Side-chain changes in a minibinder against a DUF2624 domain-containing protein

The target was a DUF2624 domain-containing protein from Bacillales, and the sequence used may represent just one domain of it. Its site was mostly helical and included residues from both ends of the chain.

Target sequence: MNPFVQQFINQKLKTITVDELLKHAKNYNINLSQAEAAKIITILKAEKNISIDNDEQHRNIIKKIGKEVNVNLAKKANELLRQFKK

Starting minibinder, 89 residues: SRKRARIARIERISGDLQAADPKRDLAGLEKAARESLVTYGVPENQQEFFAKFFMEMFASDDPKTRQRAKNALMTELGRQLRILREALA

The predicted pose of the binder on its target:
Amino acid sequence: MNPFVQQFINQKLKTITVDELLKHAKNYNINLSQAEAAKIITILKAEKNISIDNDEQHRNIIKKIGKEVNVNLAKKANELLRQFKK
Amino acid sequence: SRKRARIARIERISGDLQAADPKRDLAGLEKAARESLVTYGVPENQQEFFAKFFMEMFASDDPKTRQRAKNALMTELGRQLRILREALA
């Protein structure tokens, strides 16, 4: 458990915009449309509290991205998350 | 004791961060943020992500965003100090 970064993640997710998400996606070489970014933000904000350590929650978010946005984005998001958790 | 050493380290980082001027000392703010991530035990591969996250806010053209980022880091260091000091009591 690392509560130090947990607070910043939750604060950021409350205020994240489509433009911010598009900027971060470019930094990771992910092609993301404005419509796709808006859907991802909706999925993230539907979670009451995103925990950095909750692997089941993360898998469920990725499944929602695959269903509601597209499978290729879900695959890329999963790989980024896996590398982040190493 | 290891808890006292950790408290002293966090106190030093907090003092360095408080002294750093967001307008004039971006390198000092980066150093304090990176030292905080190490001290708090953030995994090494996540440290770069969060350091870039803090630097994006520290380098913002909006002075409120810069001060808010500094204050958020100060608040978390203060919370950790309180926890550690209570554990020694």

On the target, the site comprised the helical residues P3, F4, V5, Q7, F8, Q11, K12, T15, K23, H24, Y28, Q83, F84 and K85, with N2 and K86 in loops. Every structure and every effect on binding described here was computed by a structure prediction model, and none was measured.

Each variant was made from the working design, meaning the best design so far, and was compared with it. The starting minibinder filled that role first, although it could not be placed reliably on the target.

The first variant changed F to K at position 53 and E to D at position 56, and its engagement with the target likely faded. Both positions lay in the binder's third helix, where an aromatic ring gave way to a positive charge and an acidic side chain was shortened. Neither design had a dependable placement, so contacts could not explain the decline. The changes were dropped.

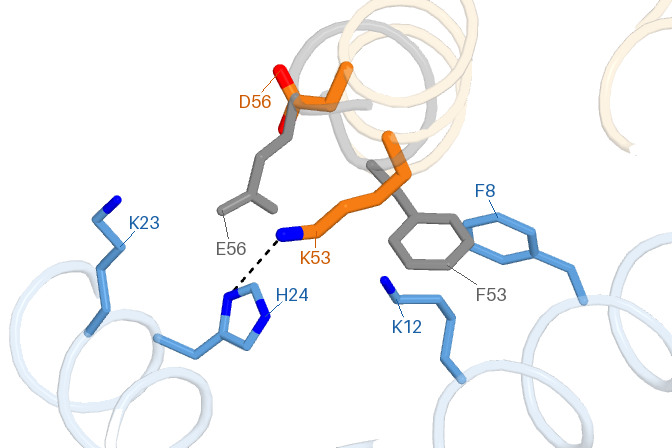
F to K at position 53 and E to D at position 56, with old side chains in gray, new ones in orange, and target F8, K12, K23 and H24 in blue. Here and below, any dashes link polar atoms that lie close in one sampled model; only those that persist from model to model count as bonds in the text.

For F to E at position 49 with F to R at position 50, predicted binding was lower. Neighboring rings on the third helix became charged side chains, which are generally costly to bury. The loss of hydrophobic surface may have mattered, but the binder's placement remained too uncertain to tell, and the starting design stayed.

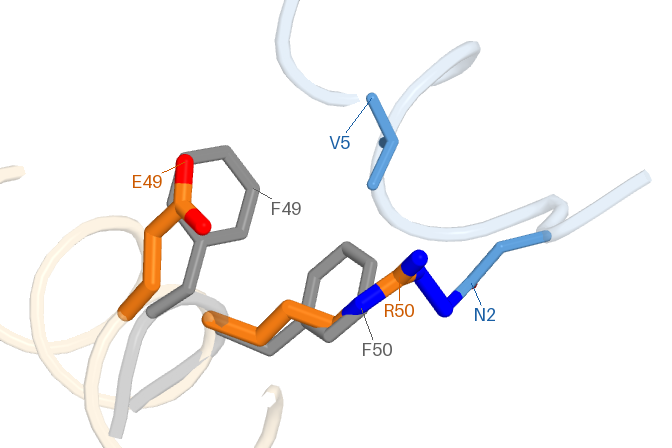
F to R at position 50 and F to E at position 49, with target N2 and V5 and the old binder overlaid on the new pose.

With S to W at position 36 and F to M at position 49 in place, the binder was predicted to underperform the working design. The second helix gained a bulky ring, while the third traded one for a flexible chain. Again there were no trustworthy contacts to interpret, and neither change was kept.

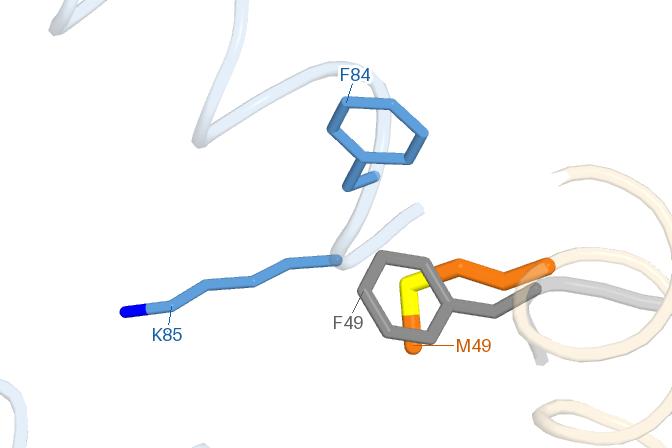
F to M at position 49, with target F84 and K85 and the old binder overlaid on the new pose.

The next variant changed Q to F at position 46 and R to L at position 79, and its engagement likely weakened. Polar side chains on the third and fourth helices became hydrophobic, yet the binder still found no well-defined position. The cause of the decline was unclear, and the variant was set aside.

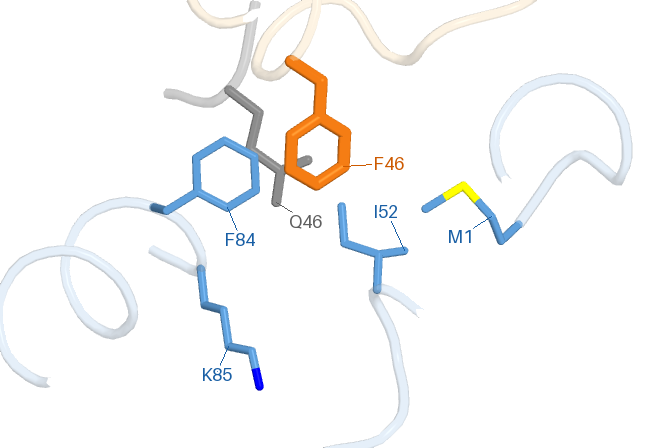
Q to F at position 46, with target M1, I52, F84 and K85.

For Y to F at position 40 with F to E at position 53, predicted binding was far higher. The binder now took up a well-defined position. Its F40, in the second helix, rested against target F4 and made a hydrogen bond through its backbone to target N2. Its E53 lay against target F8, formed a salt bridge with target K12 and hydrogen-bonded to target H24.

Glutamate plausibly suited this spot because its methylene groups can cover a ring while its carboxylate reaches polar partners. Removing the hydroxyl at position 40 may also have eased nonpolar packing. The two effects could not be separated, and both changes entered the working design.

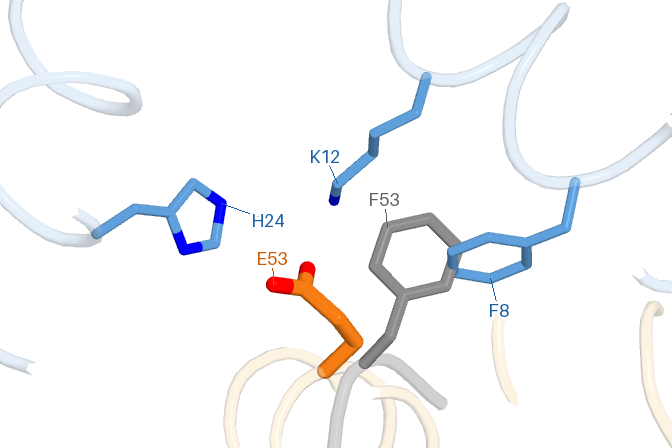
F to E at position 53, with target F8, K12 and H24.

With G to Q at position 41 and N to Q at position 45, the binder was predicted to roughly match the working design. Position 41, in a loop, kept its hydrogen bond to target N2, which used the binder's backbone and so needed no particular side chain. Position 45, in the third helix, stayed against target K86 and moved its hydrogen bond from the backbone of target Q83 to that of K86. This looked like an even exchange, and it was not adopted.

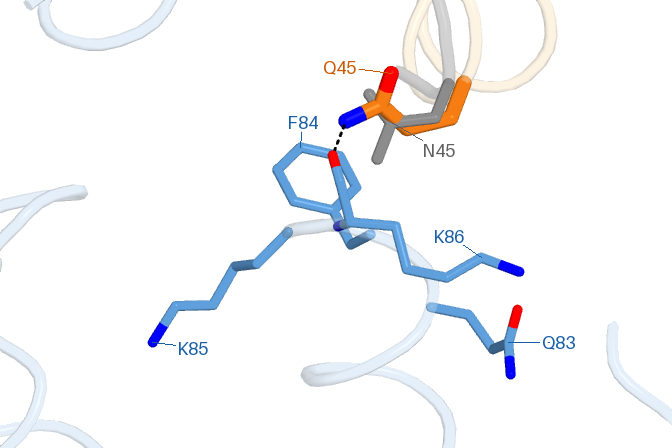
N to Q at position 45, with target Q83, F84, K85 and K86.

Another variant changed V to F at position 42 and P to L at position 43, and its engagement likely fell sharply. In the binder's loop, V42 had nestled against target V5, while P43 had no lasting contact. Afterward the binder could no longer be placed reliably. The larger ring may have crowded the interface, or losing proline may have loosened the loop. Both changes were discarded.

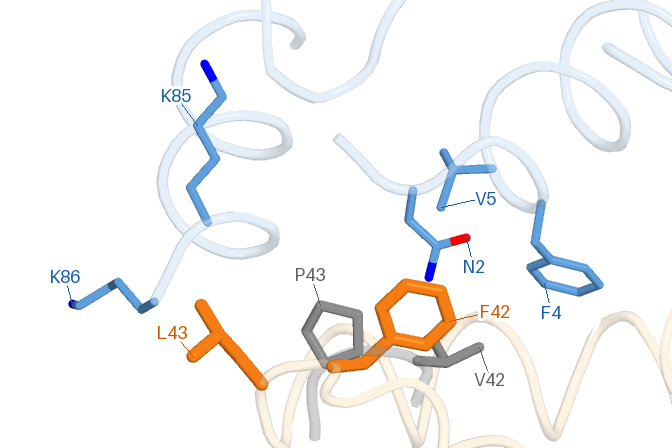
V to F at position 42 and P to L at position 43, with target N2, F4, V5, K85 and K86.

For V to L at position 42 with F to W at position 50, predicted binding was far lower. Binder V42 and F50 had both touched target V5, and F50 had also reached target F8 and F84. The replacements were still hydrophobic but larger, and the defined arrangement was lost, suggesting limited room at one or both positions. The working design stood.

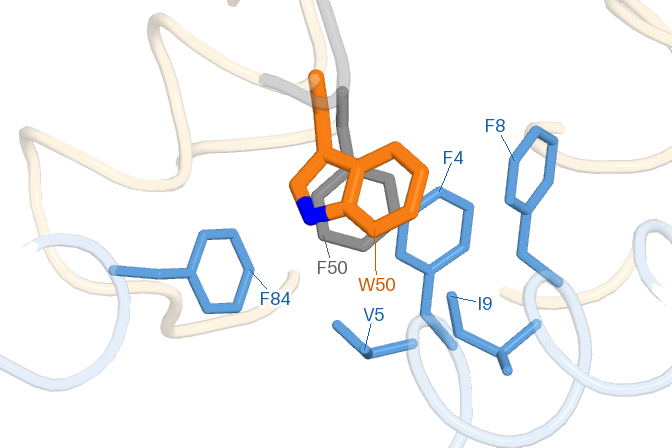
F to W at position 50, with target F4, V5, F8, I9 and F84.

With V to Q at position 42 and F to M at position 49, the binder was predicted to fall far short of the working design. Binder V42 had met target V5 and binder F49 had met target F84, but the variant had no dependable placement. A polar amide beside a nonpolar partner could have been responsible, as could the missing ring. Neither change was carried forward.

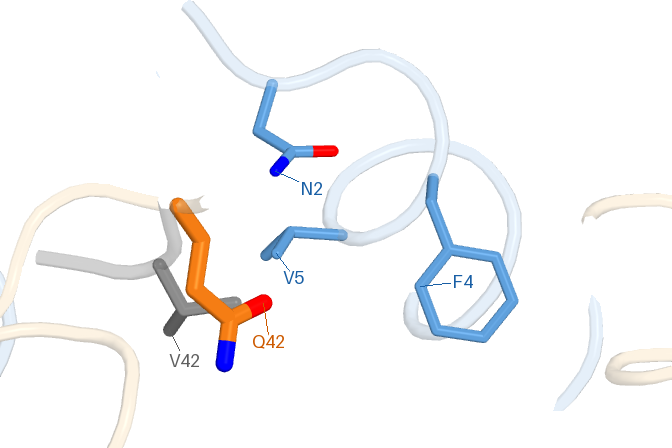
V to Q at position 42, with target N2, F4 and V5.

In the variant with Q to W at position 46 and E to L at position 56, engagement likely faded. Binder Q46 had leaned on target F84. Tryptophan kept that contact, added a hydrogen bond to the F84 backbone and reached target I9 and I52, while binder F50 lost target F84 and gained target F4. Binder E56 had only grazed target K23, H24 and N27, and leucine found no steady partner.

The tryptophan may have displaced useful packing, or the negative charge near target K23 may have been missed. Extra contacts did not guarantee a better design, and the variant was dropped.

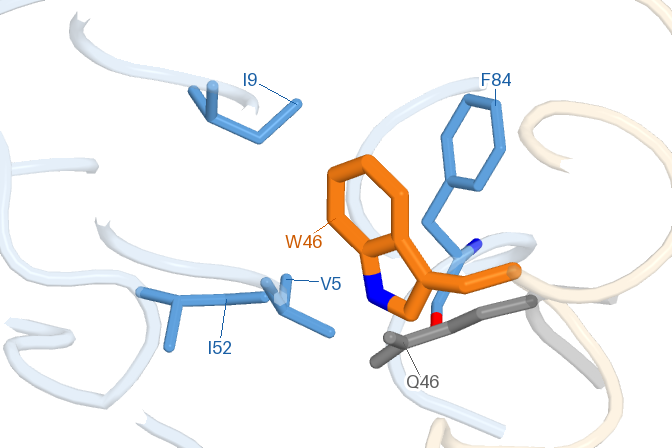
Q to W at position 46, with target V5, I9, I52 and F84.

For N to H at position 45 with F to L at position 50, predicted binding was higher. Binder H45 retained contact with target K86, settled against target F84 and hydrogen-bonded to the backbone of F84 in place of Q83. Histidine's flat, polar ring allows both packing and hydrogen bonding. Binder L50 kept target V5, F8 and F84 and added F4, while binder F49 gained target I9. Either change could have improved the fit, and both joined the working design.

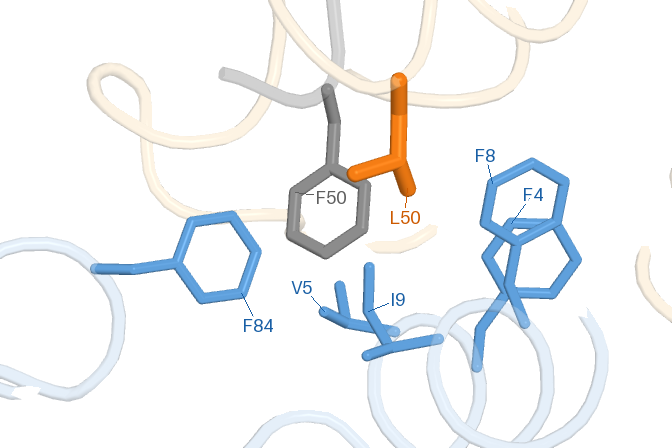
F to L at position 50, with target F4, V5, F8, I9 and F84.

With F to M at position 49 and E to D at position 56, the binder was expected to underperform the working design. Binder F49 had spanned target I9, H24 and F84, whereas methionine reached only F84. Binder L50 also lost target F4 and F8, although binder E53 gained packing against target K12. Position 56 formed a salt bridge with target K23 both before and after, so thinner hydrophobic packing seemed the likelier cause. The working design kept F49 and E56.

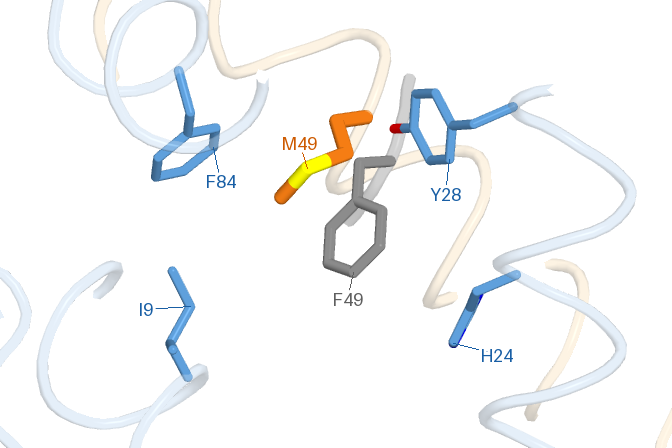
F to M at position 49, with target I9, H24, Y28 and F84.

The next variant changed V to H at position 42 and E to Q at position 53, and its engagement likely dropped steeply. Binder V42 had touched target V5, and binder E53 had engaged target F8, K12 and H24, but now the placement became uncertain. Glutamine resembles glutamate in shape yet cannot form a salt bridge, and histidine is larger and more polar than valine. Either could account for the loss, and neither was kept.

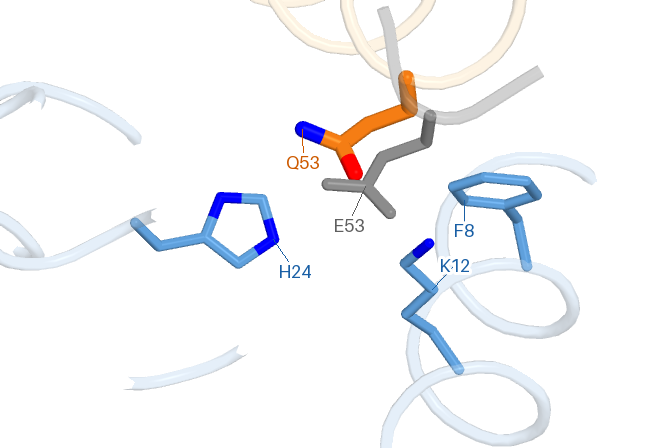
E to Q at position 53, with target F8, K12 and H24.

For V to E at position 42 with F to Y at position 54, predicted binding was lower. Binder E42 still touched target V5 and added N2, while Y54, in the third helix, kept the old contacts with target F4 and F8. Elsewhere, binder H45 gained a hydrogen bond to the backbone of target Q83, binder L73 reached target F4, and binder F49 exchanged target I9 for F8. Binder E53 lost its hydrogen bond to target H24, and binder M57 left target F8.

Bringing a charge and a hydroxyl against nonpolar surface may have cost more than this rearrangement returned. The working design was retained.

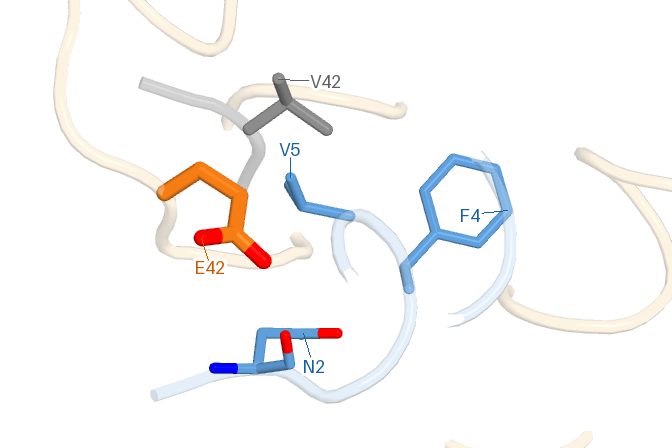
V to E at position 42, with target N2, F4 and V5.

With L to F at position 50 and A to L at position 72, the binder was predicted to outbind the working design. The restored F50 had the same target partners as leucine: F4, V5, F8 and F84. On the fourth helix, A72 had only brushed target F4, whereas L72 lay against target F8 and Q11. Binder L73 gained target F4, and binder V42 shifted from target V5 to F4. Binder F49 lost target I9, and binder E53 lost its hydrogen bond to target H24.

Broader packing by the fourth helix was a plausible explanation, though position 72 was not changed alone. Both changes were carried forward.

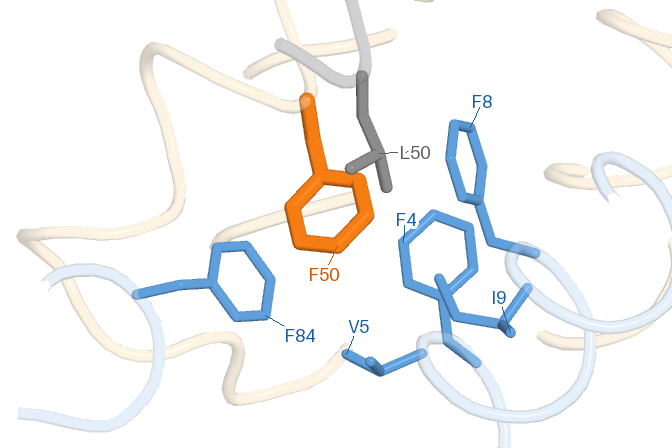
L to F at position 50, with target F4, V5, F8, I9 and F84.

In the variant with P to K at position 43 and F to L at position 54, engagement likely intensified. Where proline had lacked a steady partner, binder K43 hydrogen-bonded to the backbone of target K85. Binder L54 kept target F8 but gave up target F4, which binder V42 also lost. The new hydrogen bond, a more adaptable loop or reduced crowding may have outweighed those losses. This variant became the working design.

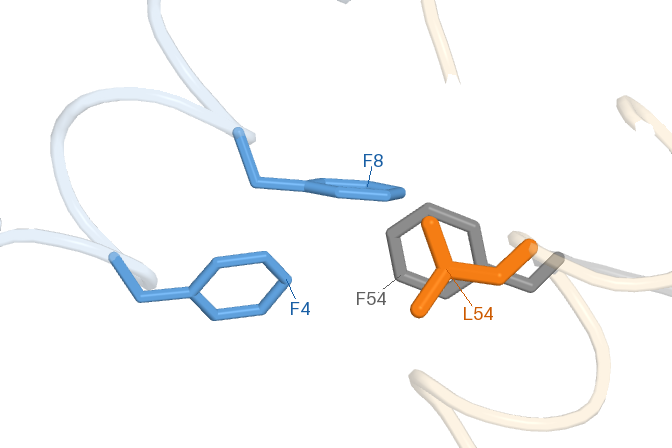
F to L at position 54, with target F4 and F8.

That design was the best overall, with a confidently modelled interface and far better predicted binding than the start. It carried Y to F at position 40, P to K at position 43, N to H at position 45, F to E at position 53, F to L at position 54 and A to L at position 72.

Final sequence: SRKRARIARIERISGDLQAADPKRDLAGLEKAARESLVTFGVKEHQQEFFAKELMEMFASDDPKTRQRAKNLLMTELGRQLRILREALA

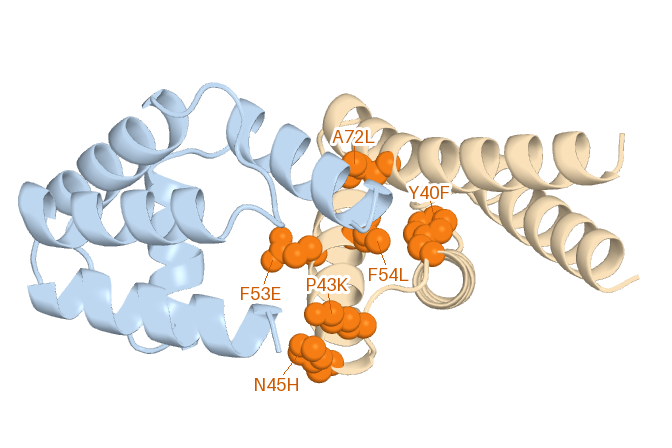
The whole final complex, with the target in pale blue, the binder in pale orange and side chains that differ from the start as orange spheres.

For this target, the predictions favored well-fitted hydrophobic cover over its F4, V5, F8 and F84. Binder F50 spanned that patch, and leucine could reach the same residues. Binder L37, F40, L73 and E76 surrounded target F4, binder L54 and L72 covered target F8, and binder Q46 and F49 met target F84. Around this core, the favored design set acidic E53 and E56 opposite target K12 and K23, and used K43, H45 and Q46 to hydrogen-bond to the target backbone at F84 and K85.

Because changes came in pairs, the lessons for single positions remained inferences. The predictions favored keeping the small, nonpolar valine at binder position 42, since every variant that replaced it fared worse, even though it had no steady target contact in the final complex. They also favored an aromatic ring at position 49 and glutamate at positions 53 and 56. They argued against large aromatics at position 46, tryptophan or arginine at position 50 and tyrosine at position 54, preferring nonpolar side chains of fitting size in the core and charges where the target offered a partner.